Redesigning an antibody Fv against an Asgard acyl carrier protein

The target was an acyl carrier protein from the Asgard group: MSKLGRFNQLVCEVFKVNESDLSDSATPDDIEDWDSVTHMDLMALFEEEWALGLDVEEITEMTSIGLMKEILRKHGVDL

The starting binder was this antibody Fv: VH: EVKLVESGGDLVKPGGSLKLSCAASGFTFSDYDMSWVRQTPDKRLEWVATIRVPRGKTYYPDSVKGRFTISRDNAKNTLYLQIDSLKSEDTAIYFCARLGDFDVMDYWGQGTSVTVSS VL: DIVMTQSPATLSVTPGDRVSLSCRASQTVFIFLHWYQQKSHESPRLLIKFAVLLESGIPSRFSGSGSGSDFTLSINSVEPEDVGVYYCQNSWIIRTTFGGGTKLEIK

The two are predicted to dock like this:
């Protein structure tokens, strides 16, 4: 599975949405099950999946699907 | 400049009703979740209502649920709080607050005073 | 509900002192803890968000630390204009709660 495919899988599982619901512009306002609890669940899964250490600034900046991808790419995750 | 101005606070009797307003300017009001927070005479802060965008879903603590109604008019850049069945414990300064990401309250209004007294 | 406990209730200091204000949550709130300052006759102002991030326009003498359930607001050299009440807020869940406040005063 590609890293992008795995990313989409993790996001869809945690936020309880389909890949058709994921656009780079999607935010917590667009995704009902995206709150601080599910956000942190997702951050922990990203850290585990790709052996990352995300800091507070990075965790709080991941406020759209596009921003998540951008920050993960800065960590060397080839999305 | 983000600005929030509350109004509508008054002296009211128990069992009465009051509608508070919060006029917003300096930002795209329709893009932001909003809350009401009250400060009781002992200086404690208590969250009393949140309204989410874009769907307008609302949330209240048990202490005010069924008596308080948060609403907004995006065309008028105004947030409202309807307060029914007023009790003495509702005596407070009522602030509106703009919510940033994950409900941080990044801007507050000046407050409007509600006093419930027989 | 998540109970936020602040200590001390009042802190009397001399200008130039380094001070620390404590906020403890009854359960983990991870990083979803924010600090506000309320000066006399004013509304609260956001100082620190997400436990550690200084809000734009806030003096660098303010800092935050902690995560989980134990948090500290520090002022590395208190100035007279810092007099006021400091509140912490948890935003871990929709039912957000505030601490009881710490009053900072100059002796």

The site combined a helical face, bearing Ser36, Val37, His39, Met40, Val56, Glu57, Ile59 and Thr60, with the loop residues Pro28, Asp29, Glu32, Trp34, Asp35 and Thr63. Initially the heavy chain met the acidic loop and reached to Ser36, His39 and Thr63, while the light chain lay across the helices. Antibody residues carry the prefix H: (heavy) or L: (light), target residues carry none, and numbering is sequential along each chain. All structures and outcomes here were computed, and none was confirmed by experiment.

Trial 1. H:G56N was predicted to be a large setback, and the starting design was kept. Neither glycine nor asparagine at this CDR-H2 position touched the target consistently, so the contacts offered no explanation. Glycine allows backbone angles that are costly for other residues, and the loop may have needed that freedom.

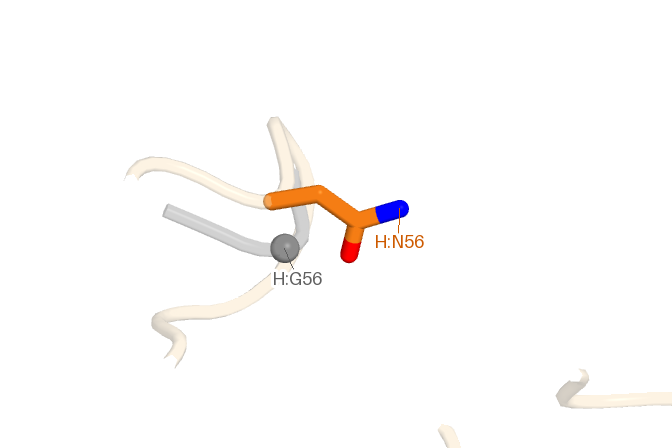
H:G56N, with no target residue near enough to draw; in close-ups the old side chain is gray, the new one orange and target residues blue. Only one of the repeated predictions is pictured each time, with dashes for its possible hydrogen bonds; the text follows the consensus of the predictions, so the two can differ.

Trial 2. H:D33W/H:P54A/L:R95N helped modelled binding and became the best design so far. In CDR-H1, H:Asp33 had held a negative charge close to Asp29, whereas tryptophan lay against Pro28 and Asp29 and hydrogen-bonded to the latter. H:Ala54 kept the proline's contact with Asp29 and added a backbone hydrogen bond to it, as did neighbouring H:Val53. Position L:95 stayed clear of the target. Relieving repulsion and freeing a backbone NH, which proline lacks, would both suit a carboxylate, but their contributions were not separated.

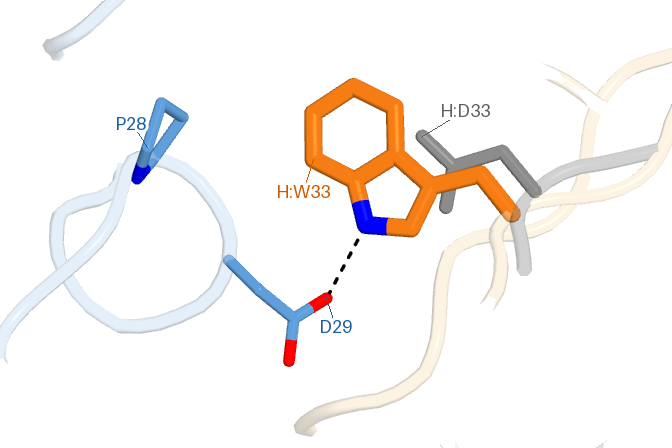
H:D33W beside Pro28 and Asp29.

Trial 3. Against the best design so far, L:I31R/L:F32M/L:L53Y was predicted to be a much weaker binder, and it was dropped. L:Ile31 and L:Phe32 in CDR-L1 had covered Val56 and the Ser36–Met40 patch, respectively, with L:Leu53 in CDR-L2 against Val56 and Glu57. The variant could not be placed reliably. A charged arginine beside Val56 and the loss of the ring on Met40 were both plausible causes.

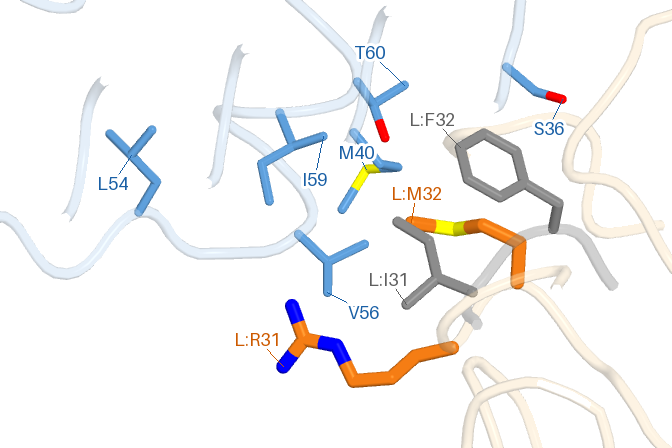
L:I31R and L:F32M near Ser36, Met40, Val56, Ile59 and Thr60.

Trial 4. When H:R52Q/H:R55L/H:F102D was introduced, predicted binding declined sharply, and the variant was discarded. The CDR-H2 arginines had only grazed the loop around Asp29 and Glu32, while H:Phe102 in CDR-H3 had rested on Ser36 and His39. No dependable complex emerged. Removing positive charge and adding a carboxylate probably suited this acidic target poorly, although losing the aromatic ring could have mattered as much.

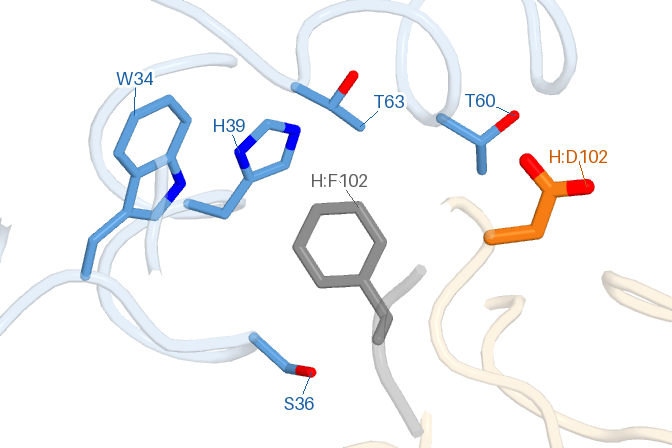
H:F102D, laid onto the earlier design's pose, near Trp34, Ser36, His39, Thr60 and Thr63.

Trial 5. The model suggested that L:F32N left affinity far lower than before, so phenylalanine stayed. With its ring gone from Ser36 and Met40, the binding mode became uncertain. This lone substitution implied that the patch needed a sizeable nonpolar cover, which a short, polar amide could not supply.

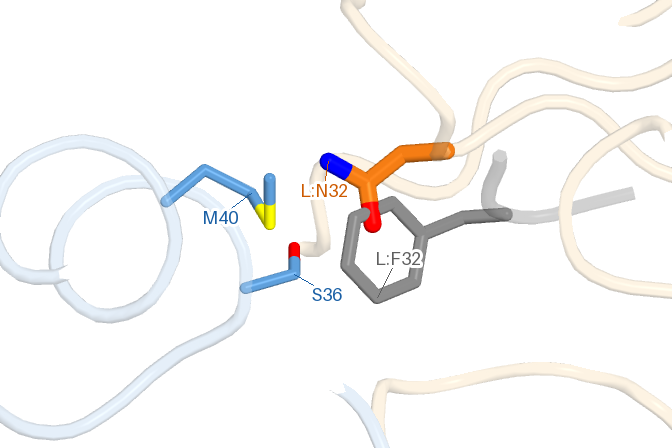
L:F32N beside Ser36 and Met40.

Trial 6. For H:V53Y/H:F102L/L:L53Y, the computed result was a large loss, and none of it was retained. H:Val53 had offered its backbone to Asp29, H:Phe102 had met Ser36 and His39, and L:Leu53 had touched Val56 and Glu57. The variant found no convincing orientation. The tyrosines may have crowded the interface, or leucine may have been a poor stand-in for the flat ring.

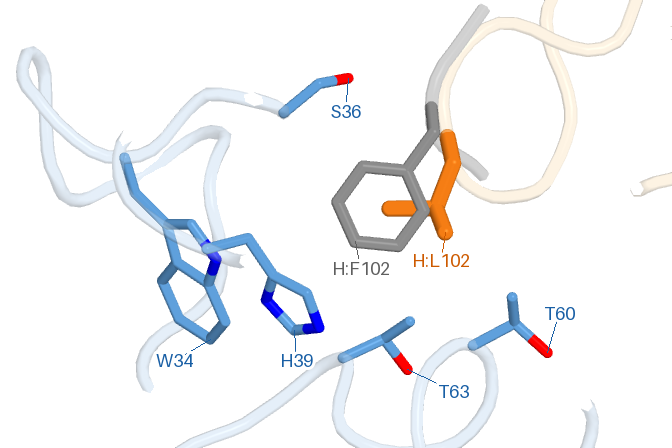
H:F102L, superimposed on the earlier design's pose, with Trp34, Ser36, His39, Thr60 and Thr63.

Trial 7. H:K57N/H:D101H/H:F102K was a severe setback in the prediction and was set aside. It removed the salt bridge from H:Lys57 in CDR-H2 to Glu32, replaced the aspartate against Thr63, and put a flexible, charged chain where the ring had met His39. The new contacts could not be established. Every variant that replaced H:Phe102 had fared badly, though each had other substitutions too.

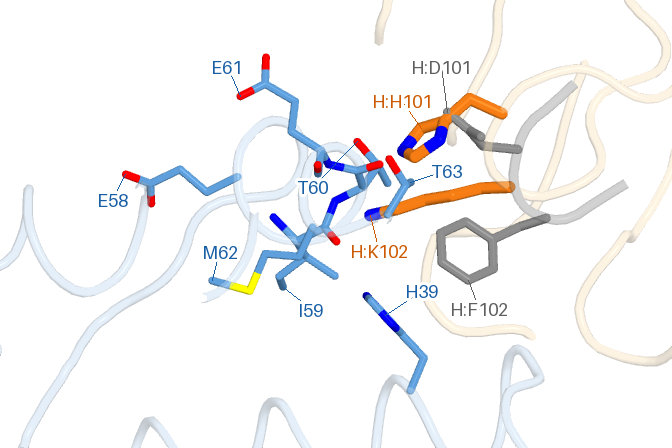
H:F102K and H:D101H, laid onto the earlier design's pose, near His39 and the stretch from Glu58 to Thr63.

Trial 8. L:F30E helped predicted binding and was carried forward. The phenylalanine in CDR-L1 had made no lasting contact, and glutamate only brushed Met40, too little to explain the gain. Replacing an unused hydrophobic group with a soluble one may have favored the interface's edge.

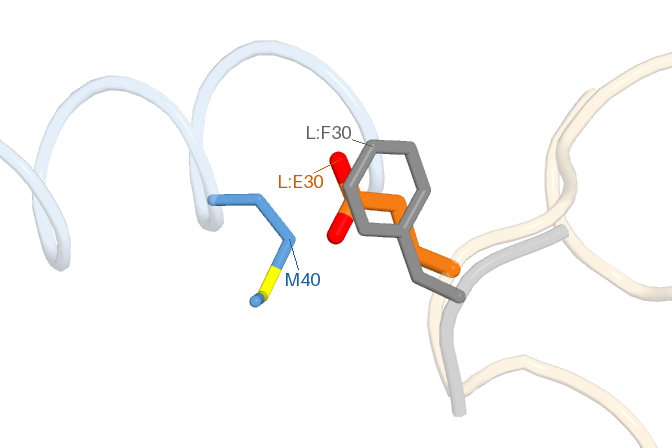
L:F30E beside Met40.

Trial 9. Versus the best design so far, H:D101P/L:S91T/L:I93T was predicted to be the stronger binder, and it took over. H:Pro101 lay against Thr63 as the aspartate had. In CDR-L3, L:Thr91 kept the serine's backbone hydrogen bond to Ser36, and position L:93 remained out of contact. Meanwhile L:Glu30 settled onto Met40. Proline may have stiffened CDR-H3 while removing an unhelpful negative charge, but no substitution could be credited alone.

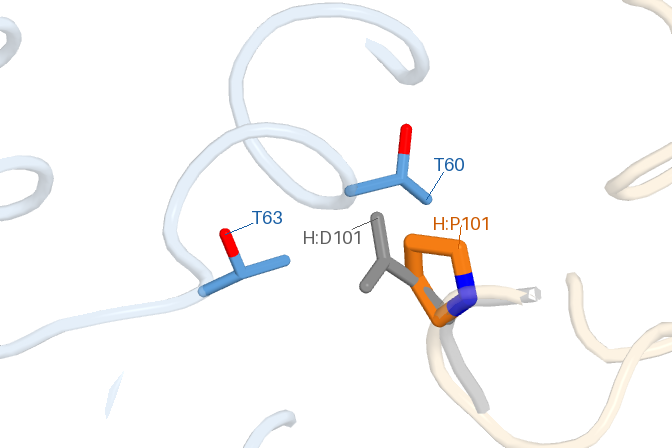
H:D101P beside Thr60 and Thr63.

Trial 10. With L:I31V/L:L53F/L:W92V introduced, modelled binding fell steeply, and the previous design stood. L:Val31 still met Val56, and L:Phe53 still met Val56 and Glu57, though L:Val52 lost its contact with Val56. The clearest change was in CDR-L3, where L:Trp92 had spanned Ser36, Val37 and Met40 but valine scarcely reached the first two. Losing that broad indole surface was the likeliest cause.

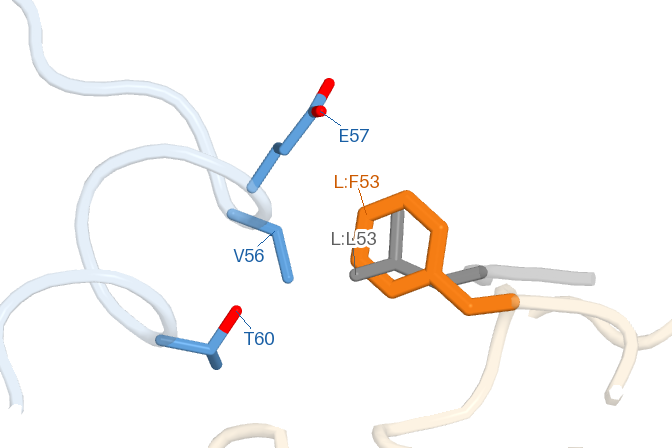
L:L53F near Val56, Glu57 and Thr60.

Trial 11. The model suggested that H:W33N/L:I31E/L:F32Y lowered affinity greatly, and it was rejected. H:Asn33 kept a hydrogen bond to Asp29 but lost the packing there and on Pro28, and the backbone bonds from H:Val53 and H:Ala54 disappeared. L:Tyr32 still covered Ser36 and Met40, while L:Glu31 put a charge against nonpolar Val56. H:Phe102 moved from Thr60, which it had come to touch, toward Pro28 and Asp35, and H:Arg55 gained a salt bridge to Glu32. These new contacts apparently could not compensate for a looser grip on Asp29, a poorly placed carboxylate, or both.

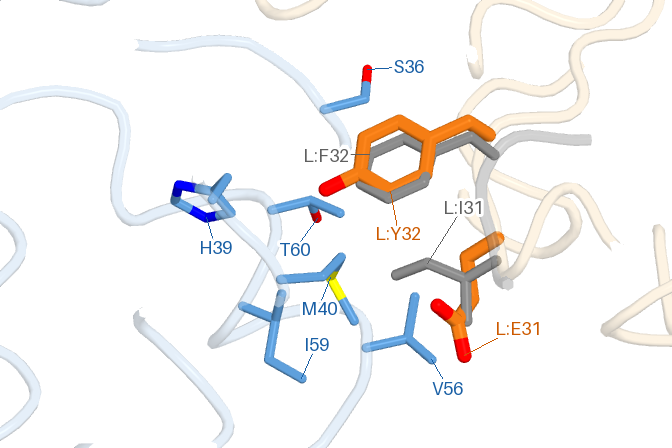
L:F32Y and L:I31E near Ser36, His39, Met40, Val56, Ile59 and Thr60.

Trial 12. H:R52K/H:K57R/L:E30Q came out as a neutral change in the prediction and was not adopted. H:Lys52 stayed peripheral, skimming only Asp29, H:Arg57 preserved the salt bridge and also packed against Glu32, and L:Gln30 touched Met40 as glutamate had. Either basic residue seemed able to pair with Glu32, and the charge at L:30 appeared dispensable.

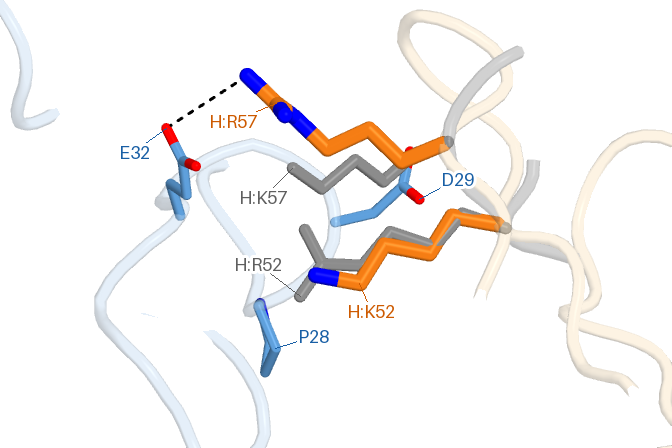
H:R52K and H:K57R near Pro28, Asp29 and Glu32.

Trial 13. H:P101A/L:I31V/L:T91D hurt computed binding and was not kept. H:Ala101 made only glancing contact with Thr60 and Thr63, where proline had sat against Thr63. L:Val31 retained Val56 and L:Asp91 retained the backbone bond to Ser36, but L:Glu30 left Met40. Thinner packing and an added negative charge could each have contributed.

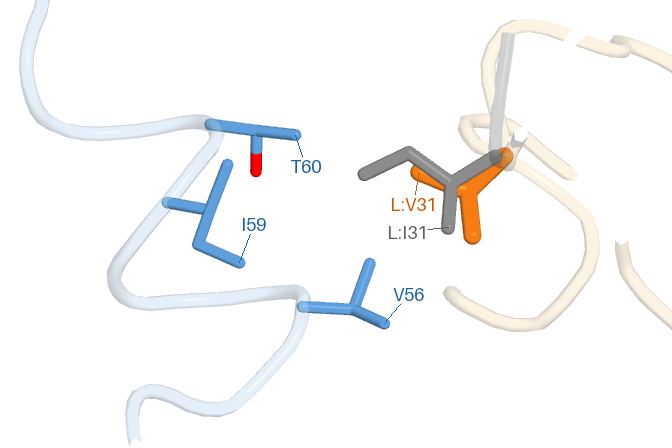
L:I31V near Val56, Ile59 and Thr60.

Trial 14. Compared with the best design so far, L:F32L was predicted to be the weaker binder, so phenylalanine again remained. Leucine still reached Ser36 and Met40, and the loss was milder than with asparagine in the earlier design. Nonpolar character apparently did part of the job, with the wider aromatic face fitting better.

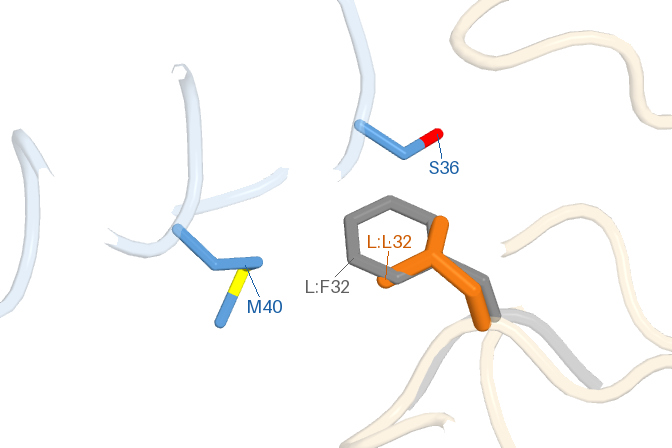
L:F32L beside Ser36 and Met40.

Trial 15. When H:A54G was introduced, predicted binding held steady, and alanine was retained. Glycine kept the backbone hydrogen bond to Asp29, although the packing contact and the bond from H:Val53 were lost. Neither of those seemed essential, which suggested that this position worked mainly through its backbone.

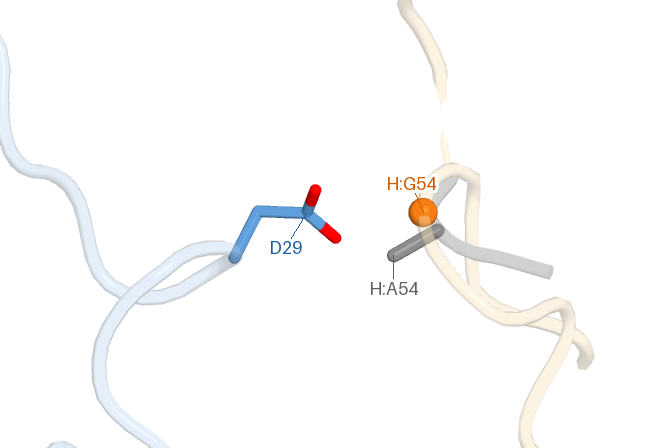
H:A54G beside Asp29.

The best design overall came from trial 9 and carried H:D33W/H:P54A/H:D101P/L:F30E/L:S91T/L:I93T/L:R95N. It was predicted to bind far better than the starting Fv, with a confidently modelled interface.

Its sequence was: VH: EVKLVESGGDLVKPGGSLKLSCAASGFTFSDYWMSWVRQTPDKRLEWVATIRVARGKTYYPDSVKGRFTISRDNAKNTLYLQIDSLKSEDTAIYFCARLGPFDVMDYWGQGTSVTVSS VL: DIVMTQSPATLSVTPGDRVSLSCRASQTVEIFLHWYQQKSHESPRLLIKFAVLLESGIPSRFSGSGSGSDFTLSINSVEPEDVGVYYCQNTWTINTTFGGGTKLEIK

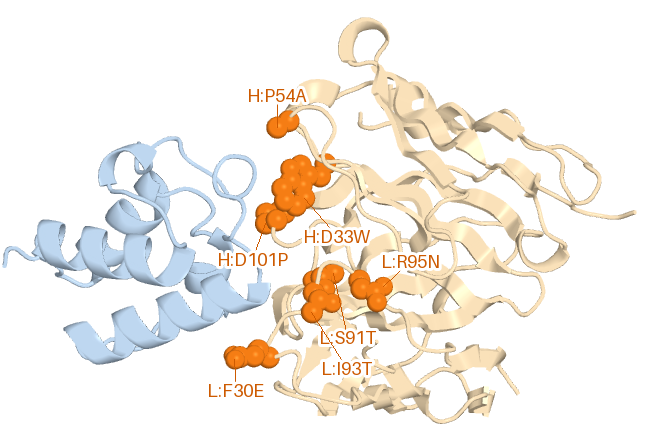
The whole final complex, with the target pale blue, the binder pale orange and side chains that differ from the start as orange spheres.

At the acidic loop, the predictions favored tryptophan at H:33 over Pro28 and Asp29, a small residue with a free backbone NH at H:54, glycine at H:56, and lysine or arginine at H:57 facing Glu32. On the helices they favored aromatic cover: L:Phe32 and L:Trp92 over Ser36 and Met40, and H:Phe102 against His39 and Thr60. The best design also had aliphatic side chains at L:31, L:52 and L:53 around Val56, L:Phe50 on Thr60, proline at H:101 against Thr63, and a polar residue at L:30. Among these preferences, only those at H:54, H:56, L:30 and L:32 were probed by single substitutions, so the rest were less certain. The predictions argued against placing a carboxylate beside Asp29, putting charge against Val56, or trading the central aromatic rings for smaller or polar side chains.